Engineer: The site is a helical face of the Hpt domain protein from Rhodobacterales, where acidic side chains lie among greasy ones. How does an antibody Fv cover the hydrophobic patches without stranding those charges?

The target sequence: MDPQKLTDLYSQLGETSAEDVVCRAIEELAVRLTHCERLWRQNDVENLRKSARSLIAISEQIGMIAMASIAQDVTNAIDSDDAPAVAATLFRLIRVGESSLTAVWEQHDLTV

The starting Fv: VH: EVQLVESGGGLVQPGGSLRLSCAASGFTLRGKVMSWVRQAPGKGLEWVSLIWLGGTTNYADSVKGRFIISRDNSKNTLYLQMNSLRAEDTAVYYCARVSPSGDMSVWGQGTTVTVSS VL: DIQLTQSPSFLSASVGDRVTITCRASQGFSSNFAWYQQKPGKAPKLLIYGADNLESGVPSRFSGSGSGTEFKLTISSLQPEDFATYYCQQSTILGIVTFGQGTRLEIK

The predicted pose of the binder on its target:
Amino acid sequence: MDPQKLTDLYSQLGETSAEDVVCRAIEELAVRLTHCERLWRQNDVENLRKSARSLIAISEQIGMIAMASIAQDVTNAIDSDDAPAVAATLFRLIRVGESSLTAVWEQHDLTV
Amino acid sequence: EVQLVESGGGLVQPGGSLRLSCAASGFTLRGKVMSWVRQAPGKGLEWVSLIWLGGTTNYADSVKGRFIISRDNSKNTLYLQMNSLRAEDTAVYYCARVSPSGDMSVWGQGTTVTVSS
Amino acid sequence: DIQLTQSPSFLSASVGDRVTITCRASQGFSSNFAWYQQKPGKAPKLLIYGADNLESGVPSRFSGSGSGTEFKLTISSLQPEDFATYYCQQSTILGIVTFGQGTRLEIK
């Protein structure tokens, strides 16, 4: 996670507004991760690619660099028509995404 | 002291409605993940519903379309609107705060709902 | 949906015994796992979160282990206050929650 992104957000919006943005971003990332898993199970590669692309933008907004990078790897695997790589990068996205979301949520939960 | 207190339980006829309340003290409900869990007499725990950080809601299949979870941040209170009640909805209803690990470390004492003719 | 099956459903044991309760998930893709103790007339009490982390205030005789589809709660030396019903719990990213059916632990 890039802590400078969060610091910039707080300085621009103030504490209450920045916390609201962080809460909405955590929620949207969780929704998008669930959509990616479902789309992969349905073999809906086109919409999986779209969903993975949206994760990049949201992750970058709150400094989740690892998630954004892995989401890019999913799109690259899809563009290469490499089904084993799509499965491997998606599994990594879900695993890292869950631990990253938990970490950000834990940090948010400790802030008053 | 962090505390959750449920209220609004009672006896209701099948097809009826009831609204449960869960008053939080010692912490702010805004931006927290909250859940309802029920337990029928002599039975195990059954998850009912959950409201996420930004207000997205999720429901168990057994209550979807009949129950509505909501919260009022100005009153620091969580609600469960229960409609089209059935006998199998008879249970003690708990509210709980959900931690980022998905566990529930803070529970209320429960409120009893009985659905009977 | 994930289904959780606990084994055994009922266990009779003596004070001082070591006991293990197993929880099996129908799917191994979900990541969050917890154990609860419940006594009659009381709300559940969290014992273990994240599969193997002991909740604050819970005695060190309790421990959790496991990954994937199989998780265990172990009590290394039973005390009189440990006779209760135990539940496992797993949740998805969006917080869809499933509980096991419970294990009732009684004195022999």

Analyst: The structures and outcomes here are model predictions, plausible but never checked by measurement. Numbering is sequential along each chain. HC and LC mark the antibody's heavy and light chains; unmarked residues are the target's.

Engineer: The first step is HC V33L+P100A. Both original residues lie against target W105, and the proline also reaches E106.

Analyst: The pair underperforms in silico, so the starting design stays. No reliable pose emerges. Leucine may crowd W105, or alanine may loosen CDR-H3.

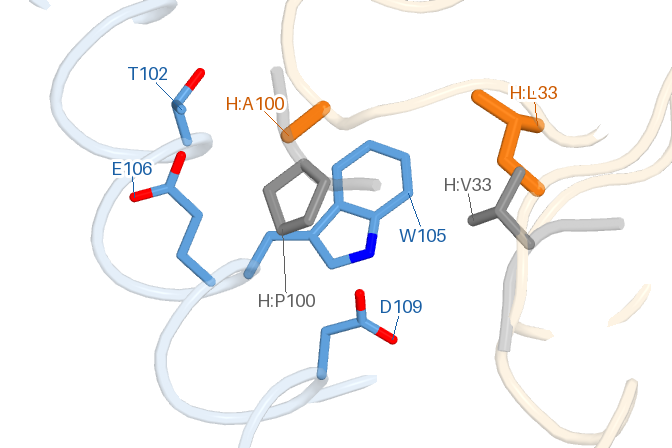
HC V33L+P100A near target W105 and E106, with old side chains gray, new ones orange and target residues blue. These views use one predicted model apiece and draw its polar contacts as dashes; some don't hold up in repeat predictions, and the text doesn't count them.

Engineer: What about HC T56S + LC S31K? The threonine hydrogen-bonds to E27, and the serine grazes E98.

Analyst: The score is essentially unchanged, and neither is kept. Serine preserves the hydroxyl and the bonds to E27, while lysine finds no lasting partner.

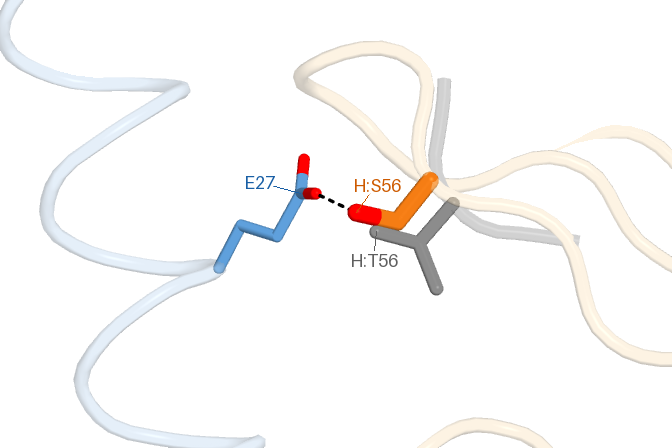
HC T56S beside target E27.

Engineer: Next is HC G54F + LC T92S. The glycine's backbone bonds to E27; the threonine has no stable contact.

Analyst: This is superior by the score and becomes the running best. Phenylalanine keeps the backbone bond and covers D20, C23 and R24, while LC S92 only brushes E98. The added coverage probably helps, though the mutations are not separated.

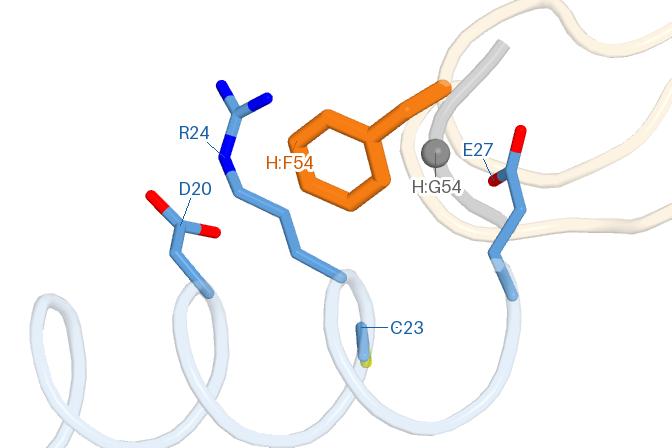
HC G54F with target D20, C23, R24 and E27.

Engineer: And HC F54L+P100E? That replaces the new ring and the proline touching W105, E106 and D109.

Analyst: It is computed to be strongly unfavorable and is dropped. The model cannot place the antibody confidently. Glutamate could be repelled by E106 and D109, but leucine may share the blame.

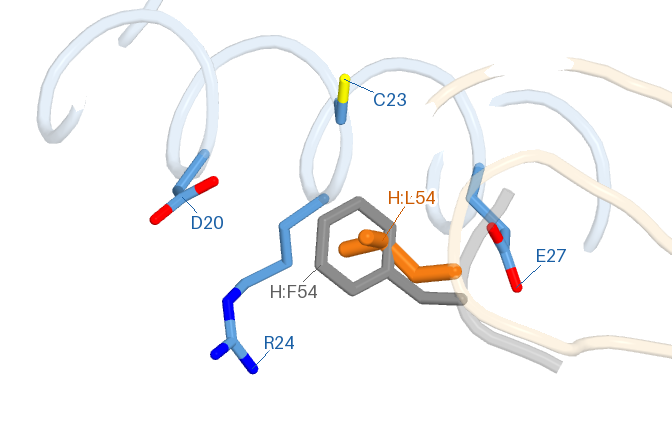
HC F54L with target D20, C23, R24 and E27.

Engineer: Take HC F54I alone, again replacing the ring over D20, C23 and R24.

Analyst: Isoleucine outperforms it in silico and carries forward. It contacts C23, R24 and E27 and retains the backbone bond, and HC L53 regains a contact with I26. A compact branched group may let the loop settle closer.

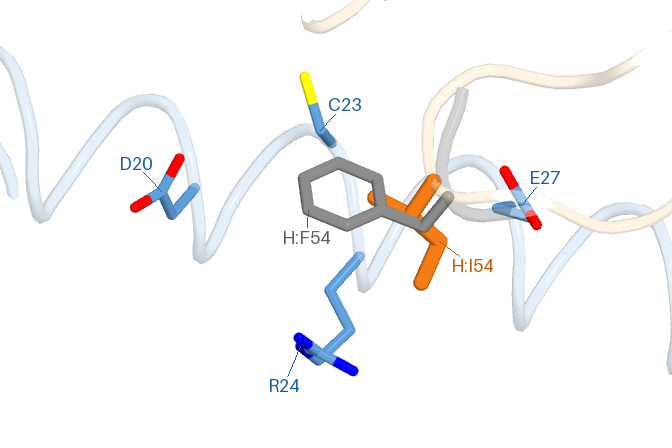
HC F54I with target D20, C23, R24 and E27.

Engineer: Now HC S99I+P100L. The serine skims W105, and the proline rests against T102, W105 and E106.

Analyst: The result is far inferior by the score, so the running best stands. With no trustworthy pose, I can only suspect that the extra bulk or lost rigidity disturbs CDR-H3.

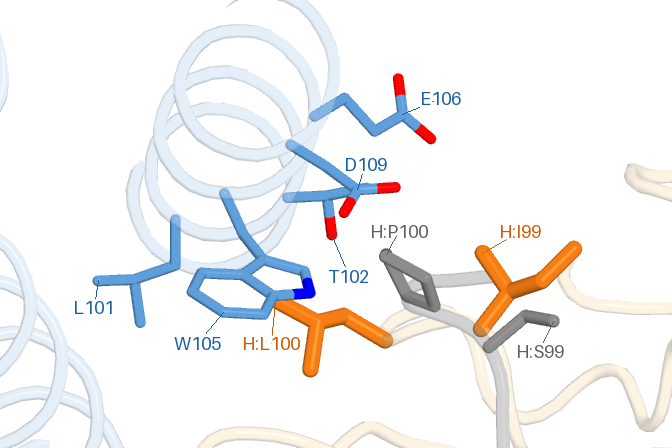
HC S99I+P100L near target T102, W105 and E106.

Engineer: How does HC L53N+P100M fare? The leucine touches C23, I26 and W105, and the proline is as before.

Analyst: It underperforms badly in silico and is discarded. Again the placement is uncertain. A polar amide seems ill suited to that greasy patch, though methionine's part is unknown.

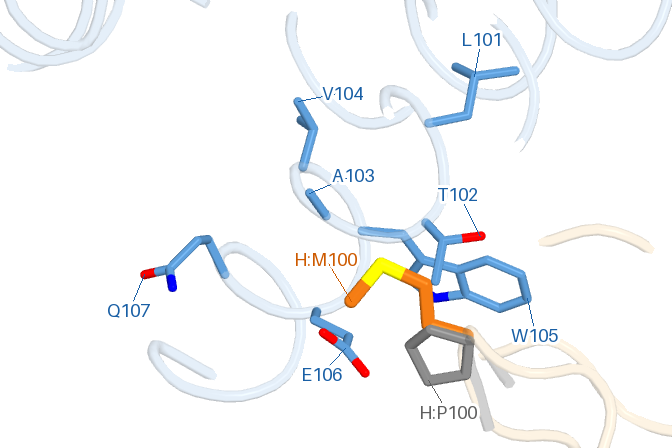
HC P100M laid onto the earlier design's pose, near target T102, W105 and E106.

Engineer: Then HC L53F, at that same patch of C23, I26 and W105?

Analyst: The mutation is computed to be favorable and joins the running best. Its partners are unchanged, including the backbone bond to E27, so the contacts alone don't explain the gain. The ring may fill the space more fully.

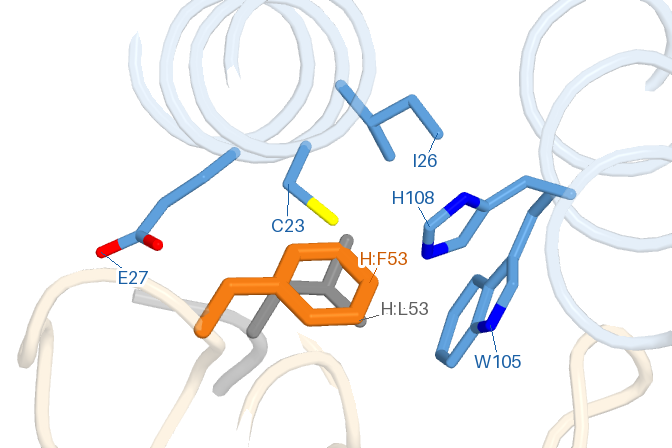
HC L53F with target C23, I26, E27 and W105.

Engineer: Consider HC P100H + LC S31K. The proline meets W105 and E106, and the serine is at the edge of E98.

Analyst: Together they outperform the running best in silico, and both are kept. Histidine holds the proline's contacts and hydrogen-bonds to D109 through side chain and backbone; proline has no donor to offer. HC F53 also reaches H108. Lysine has no firm contact, so histidine is the likelier cause, although it isn't isolated.

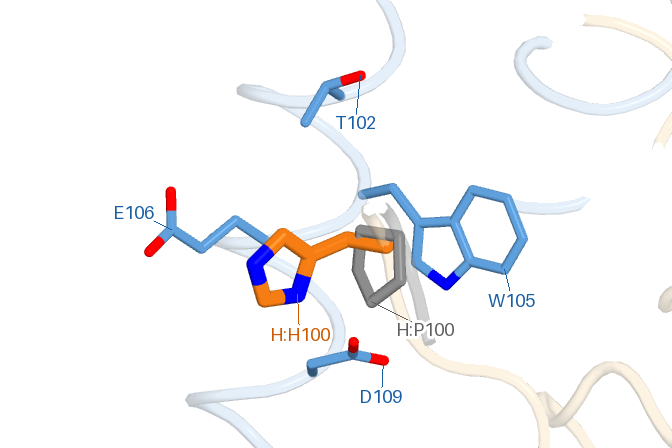
HC P100H with target W105, E106 and D109.

Engineer: What does HC G31Y do? The glycine's backbone bonds to H108.

Analyst: It comes out about level by the score, so glycine stays. Tyrosine keeps that bond and adds contact with E19, C23 and H108. Covering more surface brings no evident reward here.

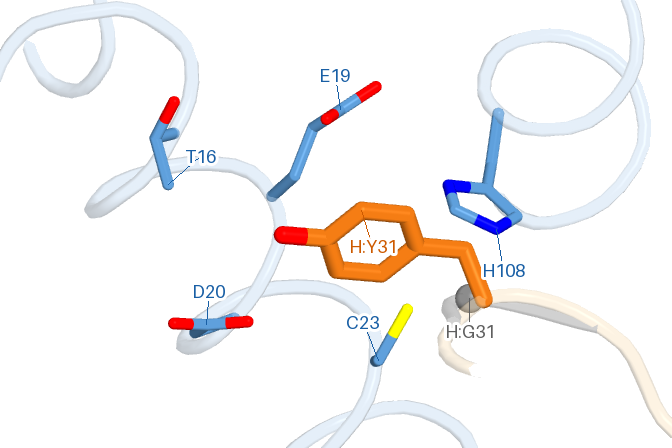
HC G31Y with target E19, C23 and H108.

Engineer: Suppose we apply the reversion HC F53L, with the ring now touching C23, I26, W105 and H108.

Analyst: That is markedly inferior by the score, and phenylalanine remains. Leucine misses H108, and HC H100 loses its backbone bond to D109. The ring may therefore help seat the neighboring loop too.

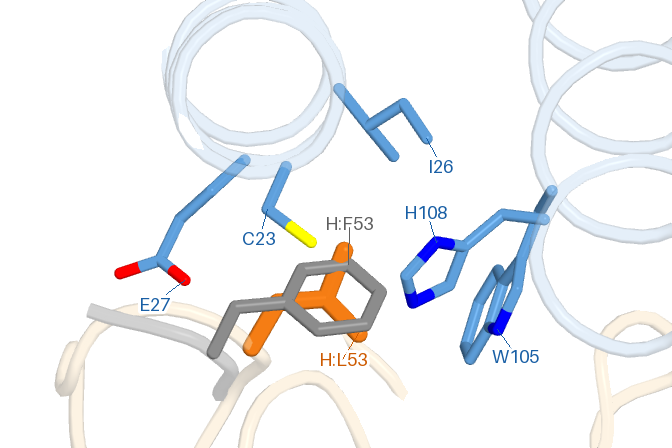
HC F53L with target C23, I26, W105 and H108.

Engineer: Next, HC W52Y+T56A. The tryptophan spans E27, A30 and W105; the threonine bonds to E27 and touches V31.

Analyst: The combination is computed to be very unfavorable and is set aside. Tyrosine falls short of W105, and alanine gives up the side-chain bond to E27 and the V31 contact. CDR-L3 also loses contacts with A30 and V31. Either mutation could be responsible.

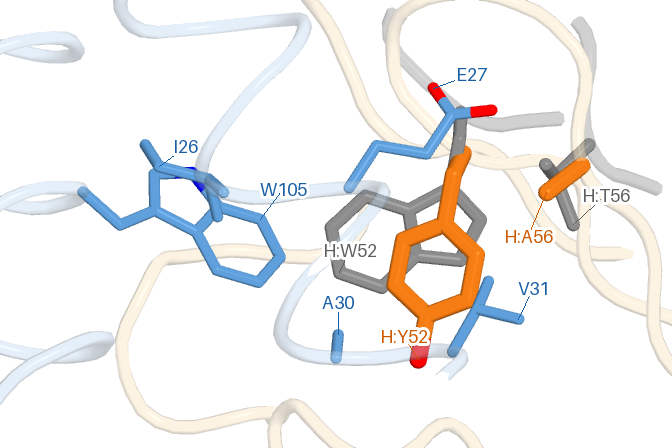
HC W52Y+T56A with target E27, A30, V31 and W105.

Engineer: And HC T56N + LC I93V? That is the same threonine, plus an isoleucine against A30, L33 and E98.

Analyst: They underperform in silico, leaving the running best as it is. Asparagine reproduces the threonine's contacts, but valine trades A30 and L33 for L101, and LC L94 loses V31. I suspect the shorter side chain, without proof.

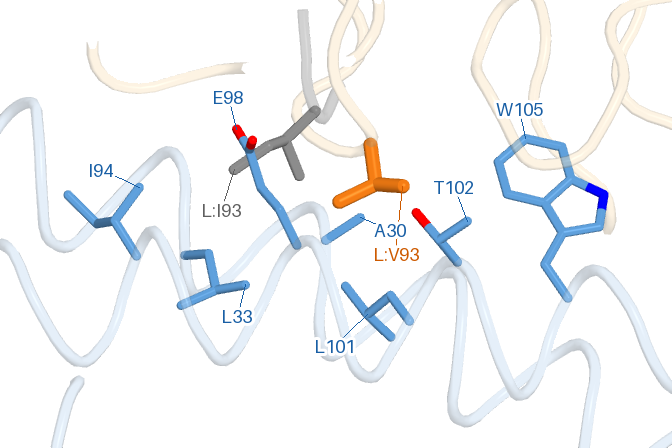
LC I93V with target A30, L33, E98 and L101.

Engineer: How about HC H100L + LC F29M? Histidine contacts W105, E106 and D109; phenylalanine lightly meets E37, F91 and E98.

Analyst: By the score this is much inferior, and it goes no further. Leucine touches L101 and W105 but forms no bond to D109, and methionine has no settled contact. HC V33 and HC W52 also slip off W105. Losing the polar anchor plausibly shifts the interface.

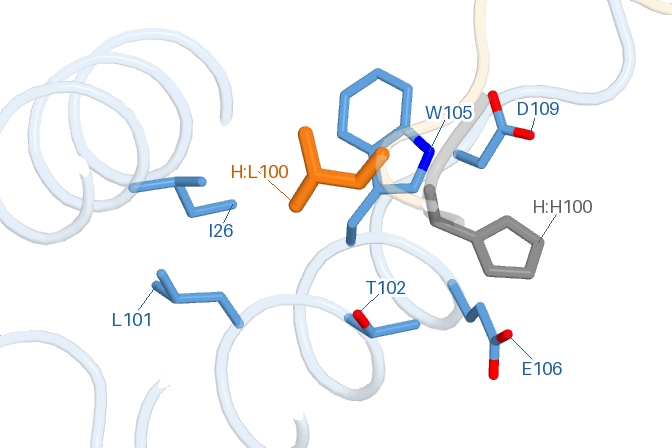
HC H100L with target L101, W105, E106 and D109.

Engineer: Now HC G31N+H100Y, where the glycine bonds to H108 and the histidine to D109.

Analyst: This is computed to be unfavorable, so neither is adopted. Asparagine adds a bond to D20. Tyrosine bonds to E106 and keeps the backbone bond to D109, but not the side-chain one. CDR-L3 loses contacts with A30 and V31, so the new bonds may come at the expense of overall fit.

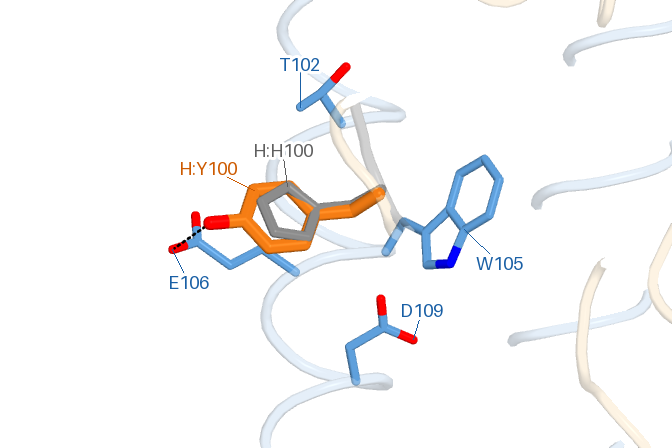
HC H100Y with target W105, E106 and D109.

Engineer: What of HC I54F+G102M? The isoleucine lies against R24 and E27, and the glycine makes no consistent contact.

Analyst: The pair is superior by the score and becomes the running best. Phenylalanine covers D20, C23 and R24 again, methionine reaches W105, and the backbone of LC K31 bonds to E98. Since isoleucine beat phenylalanine earlier, methionine may supply the gain, but the surroundings have changed since then.

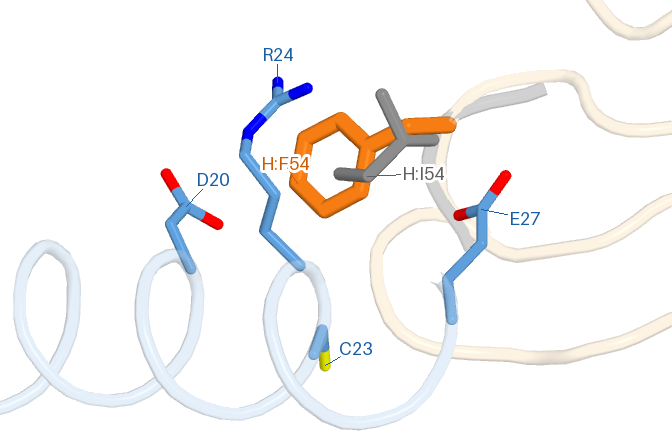
HC I54F with target D20, C23, R24 and E27.

Engineer: Which design is best overall?

Analyst: That one, carrying HC L53F+G54F+P100H+G102M and LC S31K+T92S. It far outperforms the start in silico, with a confidently predicted interface.

Its sequence: VH: EVQLVESGGGLVQPGGSLRLSCAASGFTLRGKVMSWVRQAPGKGLEWVSLIWFFGTTNYADSVKGRFIISRDNSKNTLYLQMNSLRAEDTAVYYCARVSHSMDMSVWGQGTTVTVSS VL: DIQLTQSPSFLSASVGDRVTITCRASQGFSKNFAWYQQKPGKAPKLLIYGADNLESGVPSRFSGSGSGTEFKLTISSLQPEDFATYYCQQSSILGIVTFGQGTRLEIK

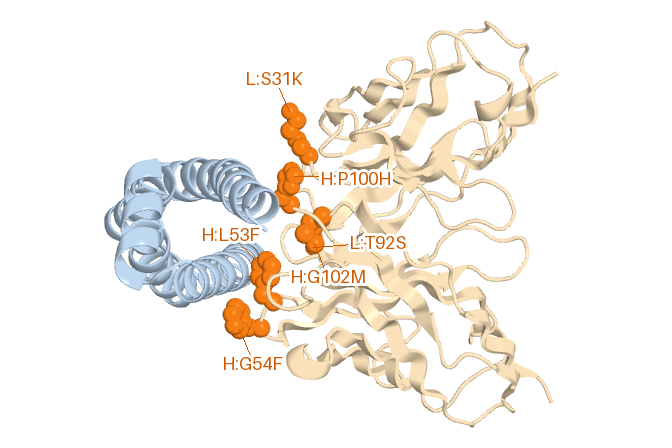
The whole final complex, target pale blue and binder pale orange, with side chains that differ from the start as orange spheres.

Engineer: So what does this target want from a binder?

Analyst: The predictions favor hydrophobic cover around W105, from HC V33, W52, F53 and M102, with the ring at HC 53 best supported. HC 54 suits isoleucine or phenylalanine, and LC I93 and L94 cover the area around A30.

The acids are best met with hydrogen-bond donors: the CDR-H2 backbone and a hydroxyl at HC 56 for E27, histidine at HC 100 for D109, and CDR-L1 for E98. HC R30 adds a salt bridge to D20.

The predictions disfavor shrinking HC 53 and see no benefit in enlarging HC 31. More tentatively, because those mutations came in pairs, they argue against aliphatic or acidic replacements at HC 100 and smaller side chains at HC 52 or LC 93.